Client: The target is a chemotaxis phosphatase CheX-like protein from Pseudonocardiaceae: MTEALPVPKQVRDVLSDLFNKDVTVNIADVPSADDVSAVAVYTRDPGMTLHGVIGFDLQLAANAAAAMGLVPPGGAEACVEDGELSGLLTDILKEVCNILTVLFTRDGGPHVKFNALYTPAAAITGDIRPHLAALGNRLDLKVDIAGGYKGGMLSVVATP

The starting nanobody, numbered sequentially, is: QVQLQESGGGLVQPGGSLRLSCAASGSGVFITPDGWYRQAPGKQREQVATIRVMVRTNYADSVKGRFTISRDNAKNTVYLQMNSLKPEDTAVYYCNAKVFSISRPSTRSWGQGTQVTVSS

Predicted structure:
Amino acid sequence: MTEALPVPKQVRDVLSDLFNKDVTVNIADVPSADDVSAVAVYTRDPGMTLHGVIGFDLQLAANAAAAMGLVPPGGAEACVEDGELSGLLTDILKEVCNILTVLFTRDGGPHVKFNALYTPAAAITGDIRPHLAALGNRLDLKVDIAGGYKGGMLSVVATP
Amino acid sequence: QVQLQESGGGLVQPGGSLRLSCAASGSGVFITPDGWYRQAPGKQREQVATIRVMVRTNYADSVKGRFTISRDNAKNTVYLQMNSLKPEDTAVYYCNAKVFSISRPSTRSWGQGTQVTVSS
């Protein structure tokens, strides 16, 4: 039995609360694997079993981290131009990913934990990539962040 | 859900130093504690220091230059180094954690506090 993922409004509300900024979300198509630049991996006990993944394109990864950390939009723009996150924005994105654990959490469901963030795209291992492409239990969103930040693609994919 | 444990308070003479710690634990989804607050008898709770995502600090004017906030995300812990303590710093010191859920706005969960007393 597949557990339900949150509805887009719930994702919007978590992100808006986390960034303390207005956020809009819209349902989007499954992104190309080449467009995913960061992947957060979530596990459940026992055995640190893979529970789900959250994928970000580079633009959203950089801008979400910058918004979270009160880094000006130009800092995110620089990472996008460089093709990868800075060490600072990577550390901040890990805090974002920790909070996004709520997207997999249900009363009575398994205890889910943020396990690791894989970035840049070359660091995303071959055992993780198929989970990003899995059809079925997924939510793909175009996310836009107020305050001069740019938006991007977010994919939430739960394992069967 | 989230349990917060402040520690490091005590009795100290004026001019002395203390280091407070606040560790968060539990099954909830939360941001590592990021602030210290204090309440003296008969007064309202006031913000003493905050630290946003490892980089941005803010201090009450009464403690600037004497207190330093720091954070260790791996340990889910926030610290307050208090130097040059004055009798006016006497209060119960609290931390909190911002707790997220999917269906409700985030909330702040508070610790029980640790007493700091500065007197001769």
């Amino acid at each position: 039995m597949t557990e339900a993922l949150p509805v887009p409004k719930q994702v919007r509300d978590v992100l808006s609360d986390l960034f303390n900024k207005d956020v809009t979300v819209n349902i989007a198509d499954v992104p190309s694997a080449d467009d995913v630049s960061a992947v957060a991996v979530y596990t459940r006990d026992p055995g640190m079993t893979l529970h789900g993944v959250i994928g970000f394109d580079l633009q959203l990864a950089a801008n979400a981290a910058a918004a979270m950390g009160l880094v000006p939009p130009g800092g995110a723009e620089a990472c996008v131009e460089d093709g990868e996150l800075s060490g600072l924005l990577t550390d901040i994105l890990k805090e974002v990913c920790n909070i996004l654990t709520v997207l997999f959490t249900r009363d009575g469901g398994p205890h889910v934990k943020f396990n690791a963030l894989y970035t840049p795209a070359a660091a995303i291992t071959g055992d993780i990539r198929p989970h990003l492409a899995a059809l079925g239990n997924r939510l793909d969103l175009k996310v836009d962040i107020a305050g001069g930040y740019k938006g991007g693609m977010l994919s939430v994919v739960a394992t069967p | 859900q989230v349990q917060l444990q402040e520690s490091g308070g005590g009795l100290v003479q004026p001019g002395g130093s203390l280091r407070l710690s606040c560790a968060a634990s539990g099954s909830g989804v939360f941001i590592t504690p990021d602030g210290w607050y204090r309440q003296a008898p008969g007064k309202q709770r006031e913000q003493v220091a905050t630290i946003r995502v490892m980089v941005r600090t803010n201090y009450a004017d009464s403690v600037k230059g004497r207190f330093t906030i720091s954070r260790d995300n791996a340990k889910n812990t926030v610290y307050l180094q208090m130097n040059s303590l004055k009798p006016e710093d006497t209060a119960v010191y609290y931390c909190n954690a911002k707790v997220f859920s999917i269906s409700r706005p985030s909330t702040r969960s508070w610790g029980q506090g640790t007493q700091v007393t500065v007197s001769s």

Consultant: All structures and outcomes here are computed, with no experiment behind them.

Client: The first step is R52K with I102T. The binder's R52, in CDR2, hydrogen-bonds to the target's M68 backbone and touches L70; its I102, in CDR3, rests on target P6 and Q10. Does the pair improve predicted binding?

Consultant: No, it makes it worse, so the starting design remains the baseline. K52 finds no steady partner, and binder F30 loses its backbone bond to target N98. T102 keeps the old neighbours and adds others, but threonine may be too polar there.

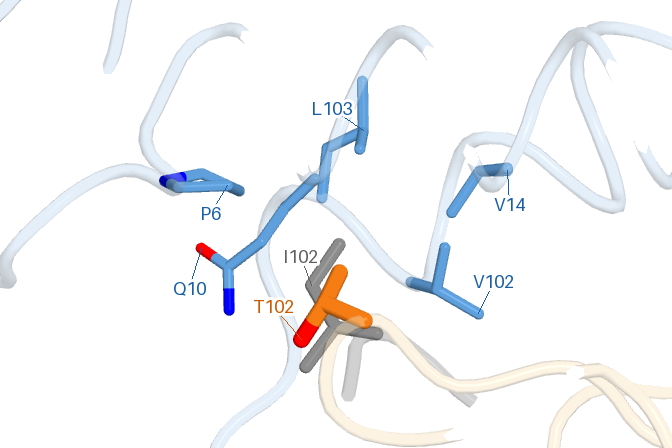
I102T beside target P6, Q10 and V102, with the old side chain gray, the new one orange and the target blue. Only one of the repeated predictions is pictured each time, with dashes for its possible hydrogen bonds; the text counts only contacts that most of the models share.

Client: Would R52L with R56F, where R56 only grazes target L70, tighten or loosen the modelled grip?

Consultant: Neither, likely; the baseline stays. L52 still touches target L70 without bonding to M68, and F56 merely brushes G69. That hydrogen bond seems dispensable.

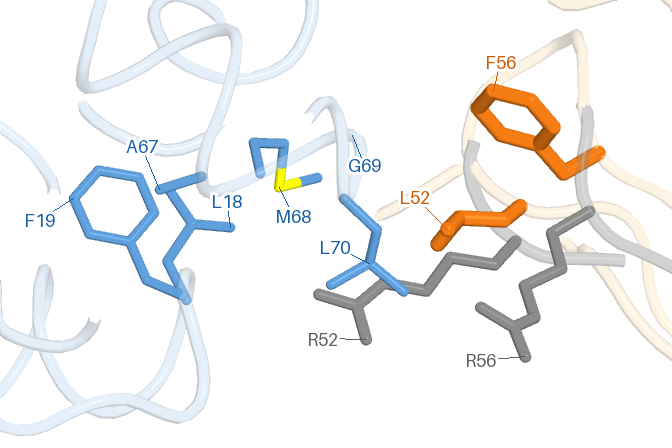
R52L and R56F near target M68, G69 and L70.

Client: V53 sits against target M68, G69 and I92, and F100 against D17, L18 and I99. Suppose V53K and F100N are present. Is this predicted to be a poorer binder?

Consultant: Yes, a far poorer one, and both are dropped. No reliable bound arrangement emerges. Each puts a polar group on a largely hydrophobic patch, so either could be responsible.

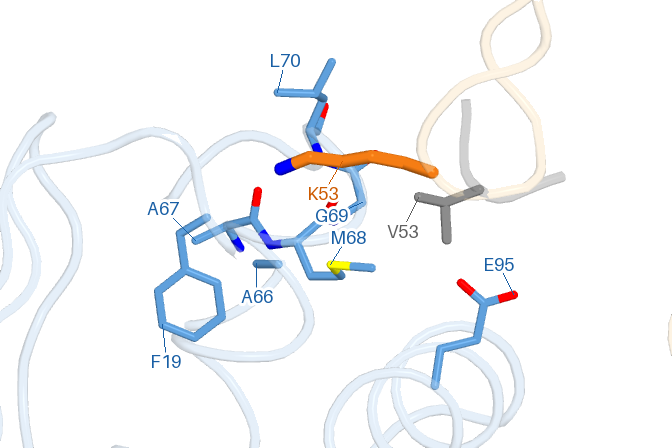
V53K laid onto the baseline pose, near target M68, G69 and E95.

Client: How do R52T and F100I, replacing the arginine at target M68 and the ring at D17, L18 and I99, affect the computed favourability of binding?

Consultant: It goes down, so neither is kept. T52 bonds to the target's G69 backbone, while I100 touches V14 and I99 but leaves D17 and L18. Binder V29, F30 and S106 also lose contacts. Since position 52 tolerates leucine, I suspect the missing ring.

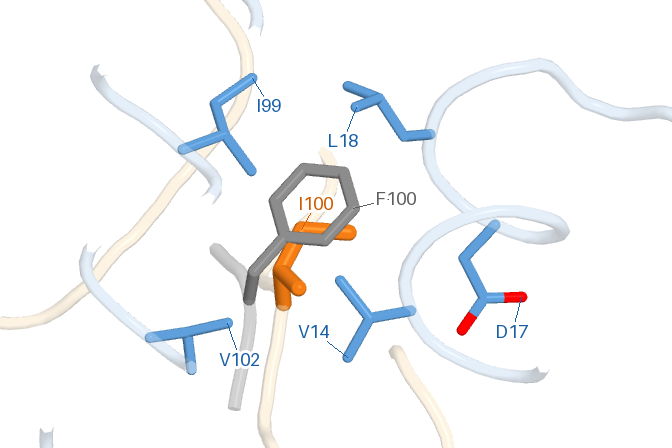
F100I among target V14, D17, L18 and I99.

Client: F30, in CDR1, bonds through its backbone to target N98, and S106, in CDR3, hydrogen-bonds to target D17. With F30D and S106N, would you predict a stronger or weaker binder?

Consultant: Much weaker, leaving the baseline unchanged. N106 still bonds to target D17, but D30 only leans on N98, and binder I31 comes off target I99. A charge beside that hydrophobic surface may be costly.

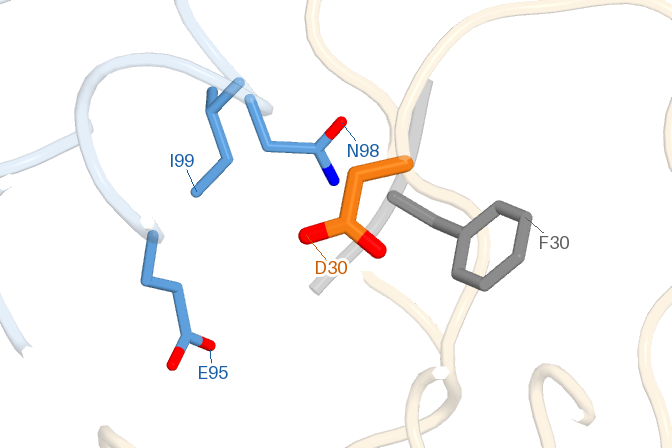
F30D near target E95, N98 and I99.

Client: M54 skims target D91, and S106 bonds to D17 by backbone and side chain. Categorise M54H with S106Y: affinity-enhancing, affinity-reducing or affinity-neutral, as predicted.

Consultant: Affinity-reducing, so both are discarded. H54 remains marginal. Y106 keeps only the backbone bond and lies against target D17, which binder F100 no longer touches. The bulky tyrosine may crowd that spot.

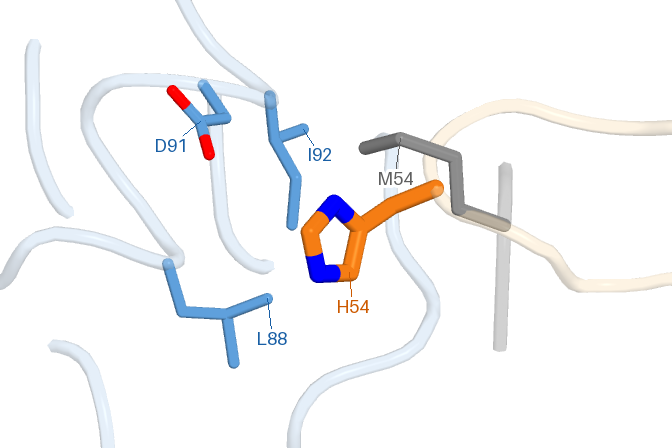
M54H near target L88, D91 and I92.

Client: I102 covers target P6 and Q10, and S103 hardly reaches Q10. Do I102Q and S103K improve predicted binding?

Consultant: No, they make it far worse and are rejected. Q102 hydrogen-bonds to target Q10 and the backbones of V102 and T105, K103 has no stable contact, and binder R104 reaches target D13. The new bonds apparently cannot replace isoleucine's hydrophobic fit, though the lysine may also hurt.

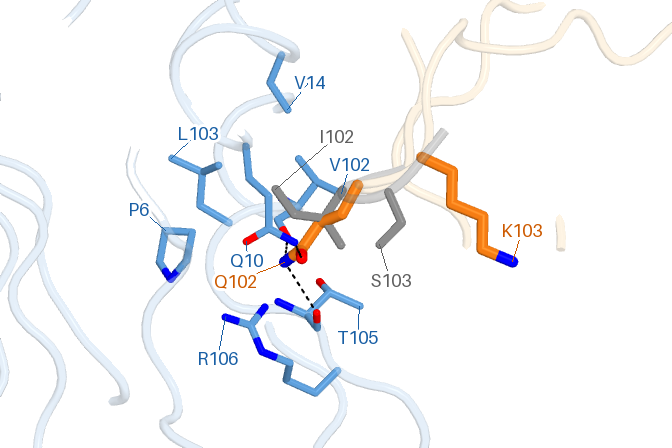
I102Q and S103K near target P6, Q10, V102 and T105.

Client: F100 spans target D17, L18 and I99, while S101 brushes target V14 and V102. Would F100Y with S101P tighten or loosen the modelled grip?

Consultant: Loosen it, so the baseline holds. The binder shifts: Y100 lies on target I99 and V102, P101 barely engages, and binder F30 settles onto the target as V29 lifts away. The extra hydroxyl or proline's rigidity could be displacing the loop.

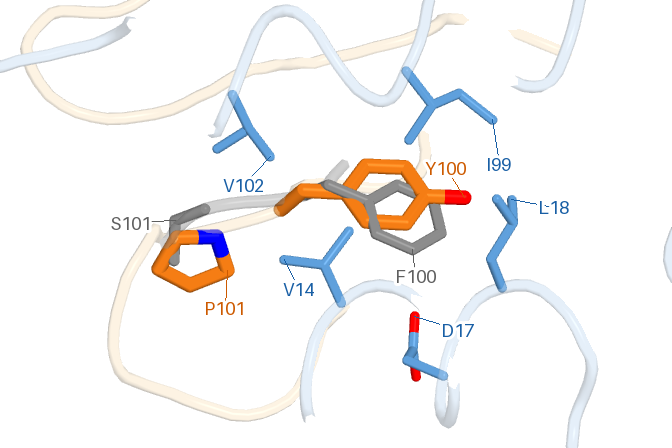
F100Y and S101P near target L18, I99 and V102.

Client: Suppose V53A and I102L replace the valine at target M68, G69 and I92 and the isoleucine at P6 and Q10. Is the binder expected to be poorer?

Consultant: No, about as good as before, though neither is adopted. A53 retains only target I92, seemingly at little cost. L102 keeps P6 and Q10, as suits a hydrophobic residue of the same size.

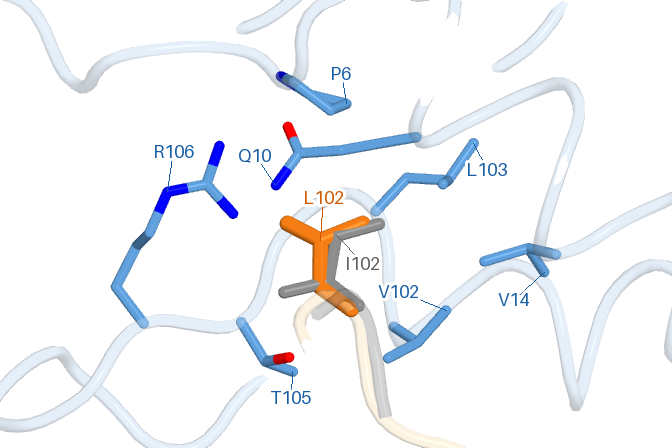
I102L beside target P6, Q10 and V102.

Client: How is computed favourability affected by F100W, at target D17, L18 and I99, with S103D, at the edge of Q10?

Consultant: It goes down, and the baseline stands. D103 gains a hydrogen bond to target Q10, but W100 loses D17 while keeping L18 and I99. The larger ring may fit less well, although aspartate's share is unknown.

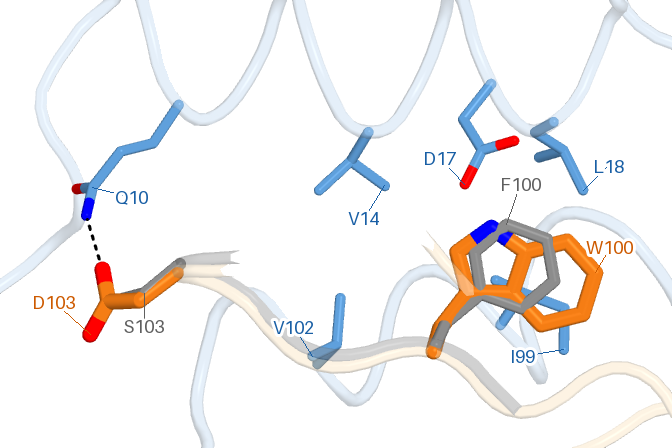
F100W and S103D near target Q10, D17, L18 and I99.

Client: With R52K, again replacing the arginine at target M68 and L70, plus S101A at the fringe of target V14 and V102, would you predict a stronger or weaker binder?

Consultant: Neither; it is comparable and not carried forward. K52 loses its contacts, A101 stays peripheral, and binder S103 bonds to target Q10. R52K is tolerated here, which points to I102T as the likelier problem in the first step.

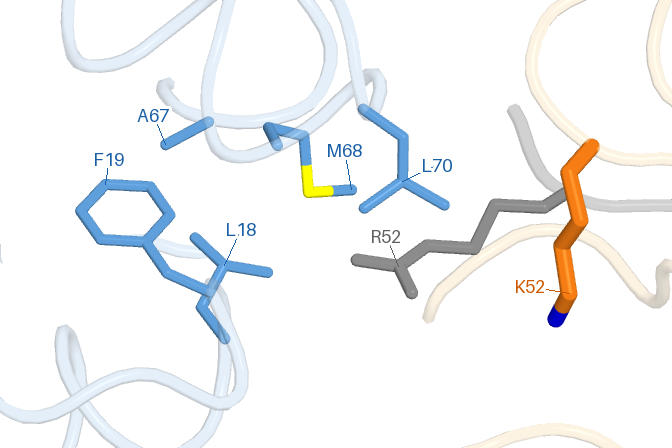
R52K near target M68 and L70.

Client: F30 has its backbone bond to target N98, and T32 has no steady contact. Categorise the predicted effect of F30V with T32I.

Consultant: Affinity-enhancing, and this becomes the baseline. V30 sits on target T101 and V102, and I32 on I99, taking over the surface that binder V29 vacates. Binder R56 now bonds to the target's G69 backbone, and F100 reaches target V102. Branched nonpolar side chains probably suit this helix face, but neither substitution can be credited alone.

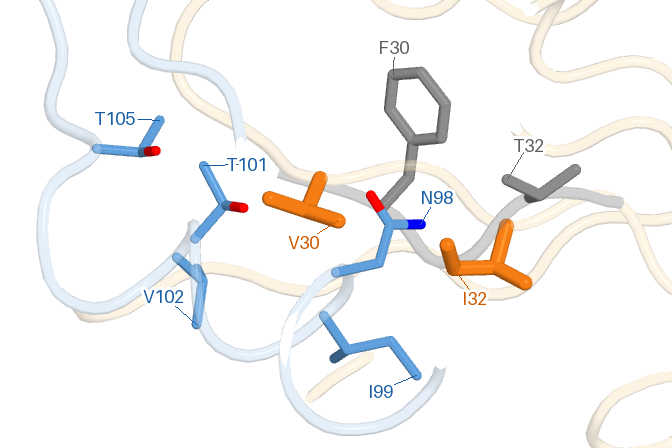
F30V and T32I near target I99, T101 and V102, with the old binder laid onto the new pose.

Client: Now V29 just grazes target T105, and I102 touches target P6, Q10 and L103. Do V29W and I102W improve predicted binding?

Consultant: No, they make it far worse and are set aside. W29 remains marginal, and W102 trades target L103 for V102. Tryptophan may be too large to seat there, though that small change in contacts hardly explains the drop.

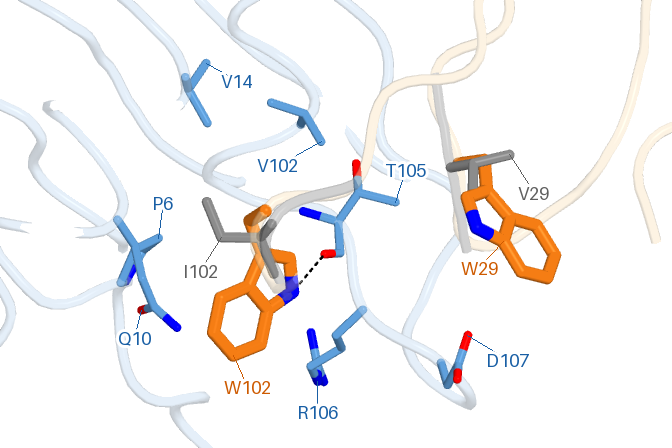
I102W and V29W near target P6, Q10, V102 and T105.

Client: S27 skims target D107; R56 bonds to the target's G69 and L70 backbones and leans on L70. Would S27E with R56A tighten or loosen the modelled grip?

Consultant: Neither, likely, so the baseline stays. E27 barely engages and A56 lets go, while binder R52 and M54 gain contact with target M68 and D91, respectively. Those neighbours may compensate, or the arginine's bonds may be worth little.

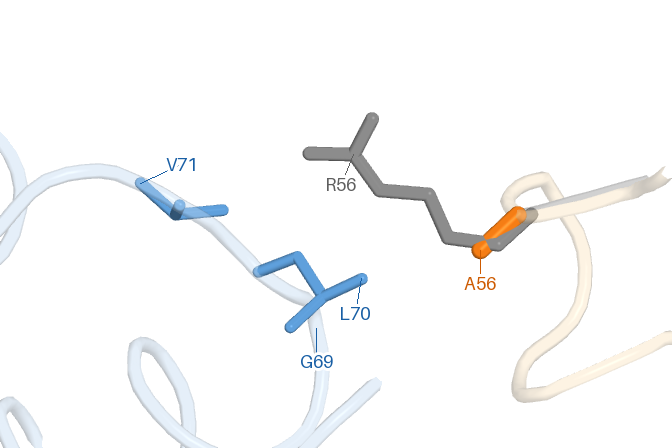
R56A near target G69, L70 and V71.

Client: V30 rests on target T101 and V102, and V53 on M68 and G69. Suppose V30S and V53L are present. Is the predicted binder poorer?

Consultant: Yes, and both are dropped. S30 bonds to the target's I99 backbone but leaves T101. L53 extends to target I92 and E95, while binder R56 stops leaning on L70. Lost hydrophobic cover at 30 or crowding at 53 could explain it.

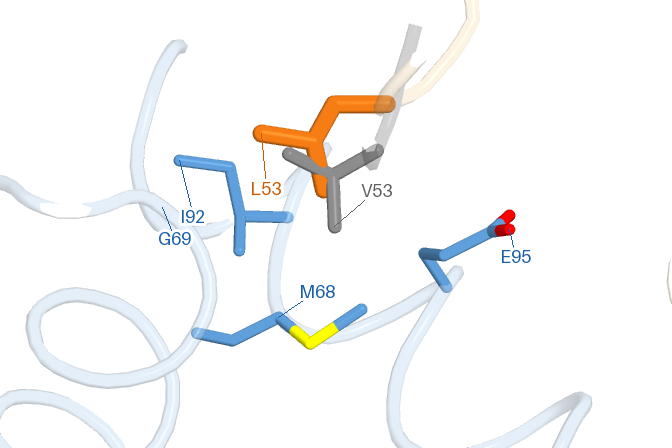
V53L among target M68, G69, I92 and E95.

Client: In this baseline F100 lies on target I99 and V102, with S101 brushing the latter. How do F100P and S101E affect computed favourability?

Consultant: It falls sharply, so neither is kept. P100 holds only target I99 and E101 hardly touches, although binder S103 bonds to target Q10. Proline removes the ring and constrains the loop, and glutamate may be unwelcome near the target's acidic residues.

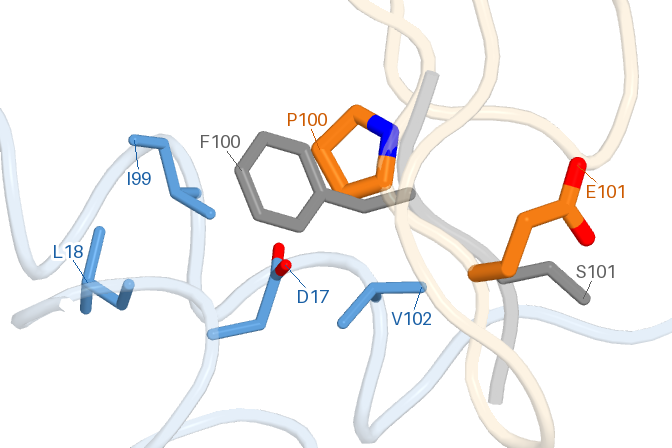
F100P and S101E near target D17, L18, I99 and V102.

Client: With R56K, replacing the arginine bonded to target G69 and L70, and S101A beside target V102, would you predict a stronger or weaker binder?

Consultant: Neither; it is comparable, and the baseline is unchanged. K56 only grazes those residues, A101 stays marginal, and binder I102 picks up target R106. Again, R56's bonds look optional.

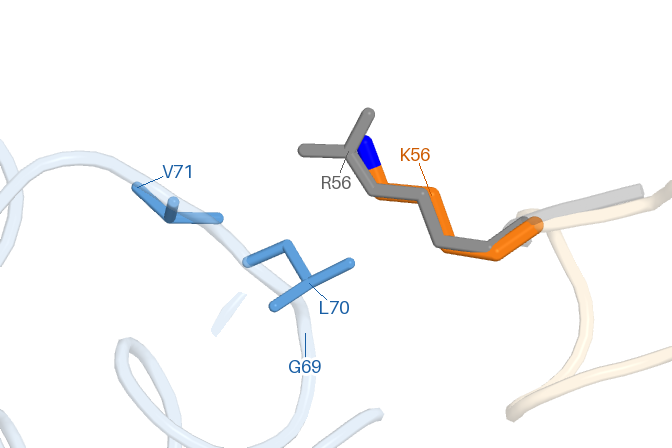
R56K near target G69, L70 and V71.

Client: P105 has no steady contact, and S106 hydrogen-bonds to target D17. Categorise the predicted effect of P105R with S106A.

Consultant: Affinity-enhancing, and both enter the baseline. R105 forms salt bridges with target D13 and D17, while A106 rests on D17 and bonds to it through its backbone. Binder K98 gains a bond to target N20, and F100 regains D17 and L18. Charge pairing probably helps, with alanine perhaps leaving room, but their contributions are not separated.

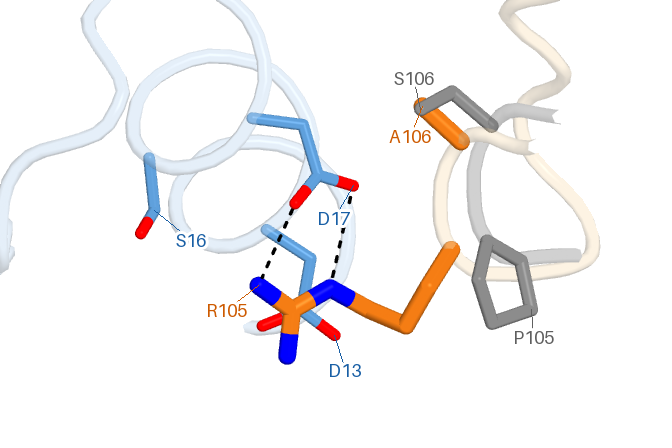
P105R and S106A beside target D13, S16 and D17.

Client: Which design is best overall?

Consultant: The one carrying F30V, T32I, P105R and S106A, predicted to bind far better than the start, with a confidently modelled interface: QVQLQESGGGLVQPGGSLRLSCAASGSGVVIIPDGWYRQAPGKQREQVATIRVMVRTNYADSVKGRFTISRDNAKNTVYLQMNSLKPEDTAVYYCNAKVFSISRRATRSWGQGTQVTVSS

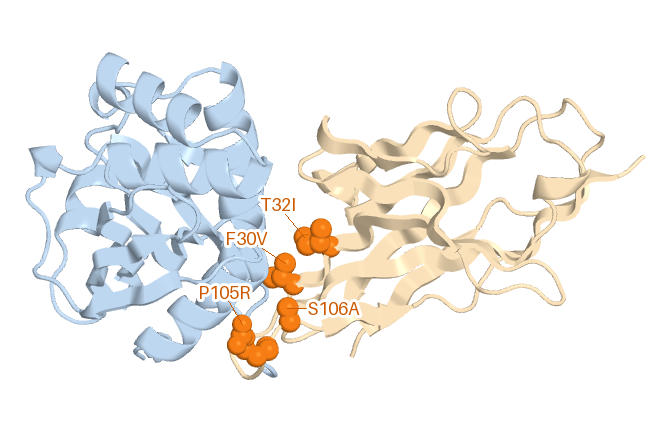
The final complex, with the target pale blue, the binder pale orange and the side chains that differ from the start as orange spheres.

Client: What does this target want from a binder?

Consultant: The predictions favor branched hydrophobic residues at binder positions 30 and 32, covering target I99, T101 and V102. They favor phenylalanine at 100, across target D17, L18, I99 and V102, and isoleucine or leucine at 102, against P6 and Q10. The target's acidic D13 and D17 suit arginine at binder 105 with a small residue at 106. Binder 53 appears to prefer a small nonpolar side chain, while 52 and 56 are forgiving despite their hydrogen bonds.

Substitutions come in pairs, so these preferences are inferences. Still, the predictions argue against replacing F100, putting polar residues at 30 or 102, tryptophan at 102, lysine at 53 or larger side chains at 106. Above all, they discourage trading a hydrophobic fit for extra hydrogen bonds.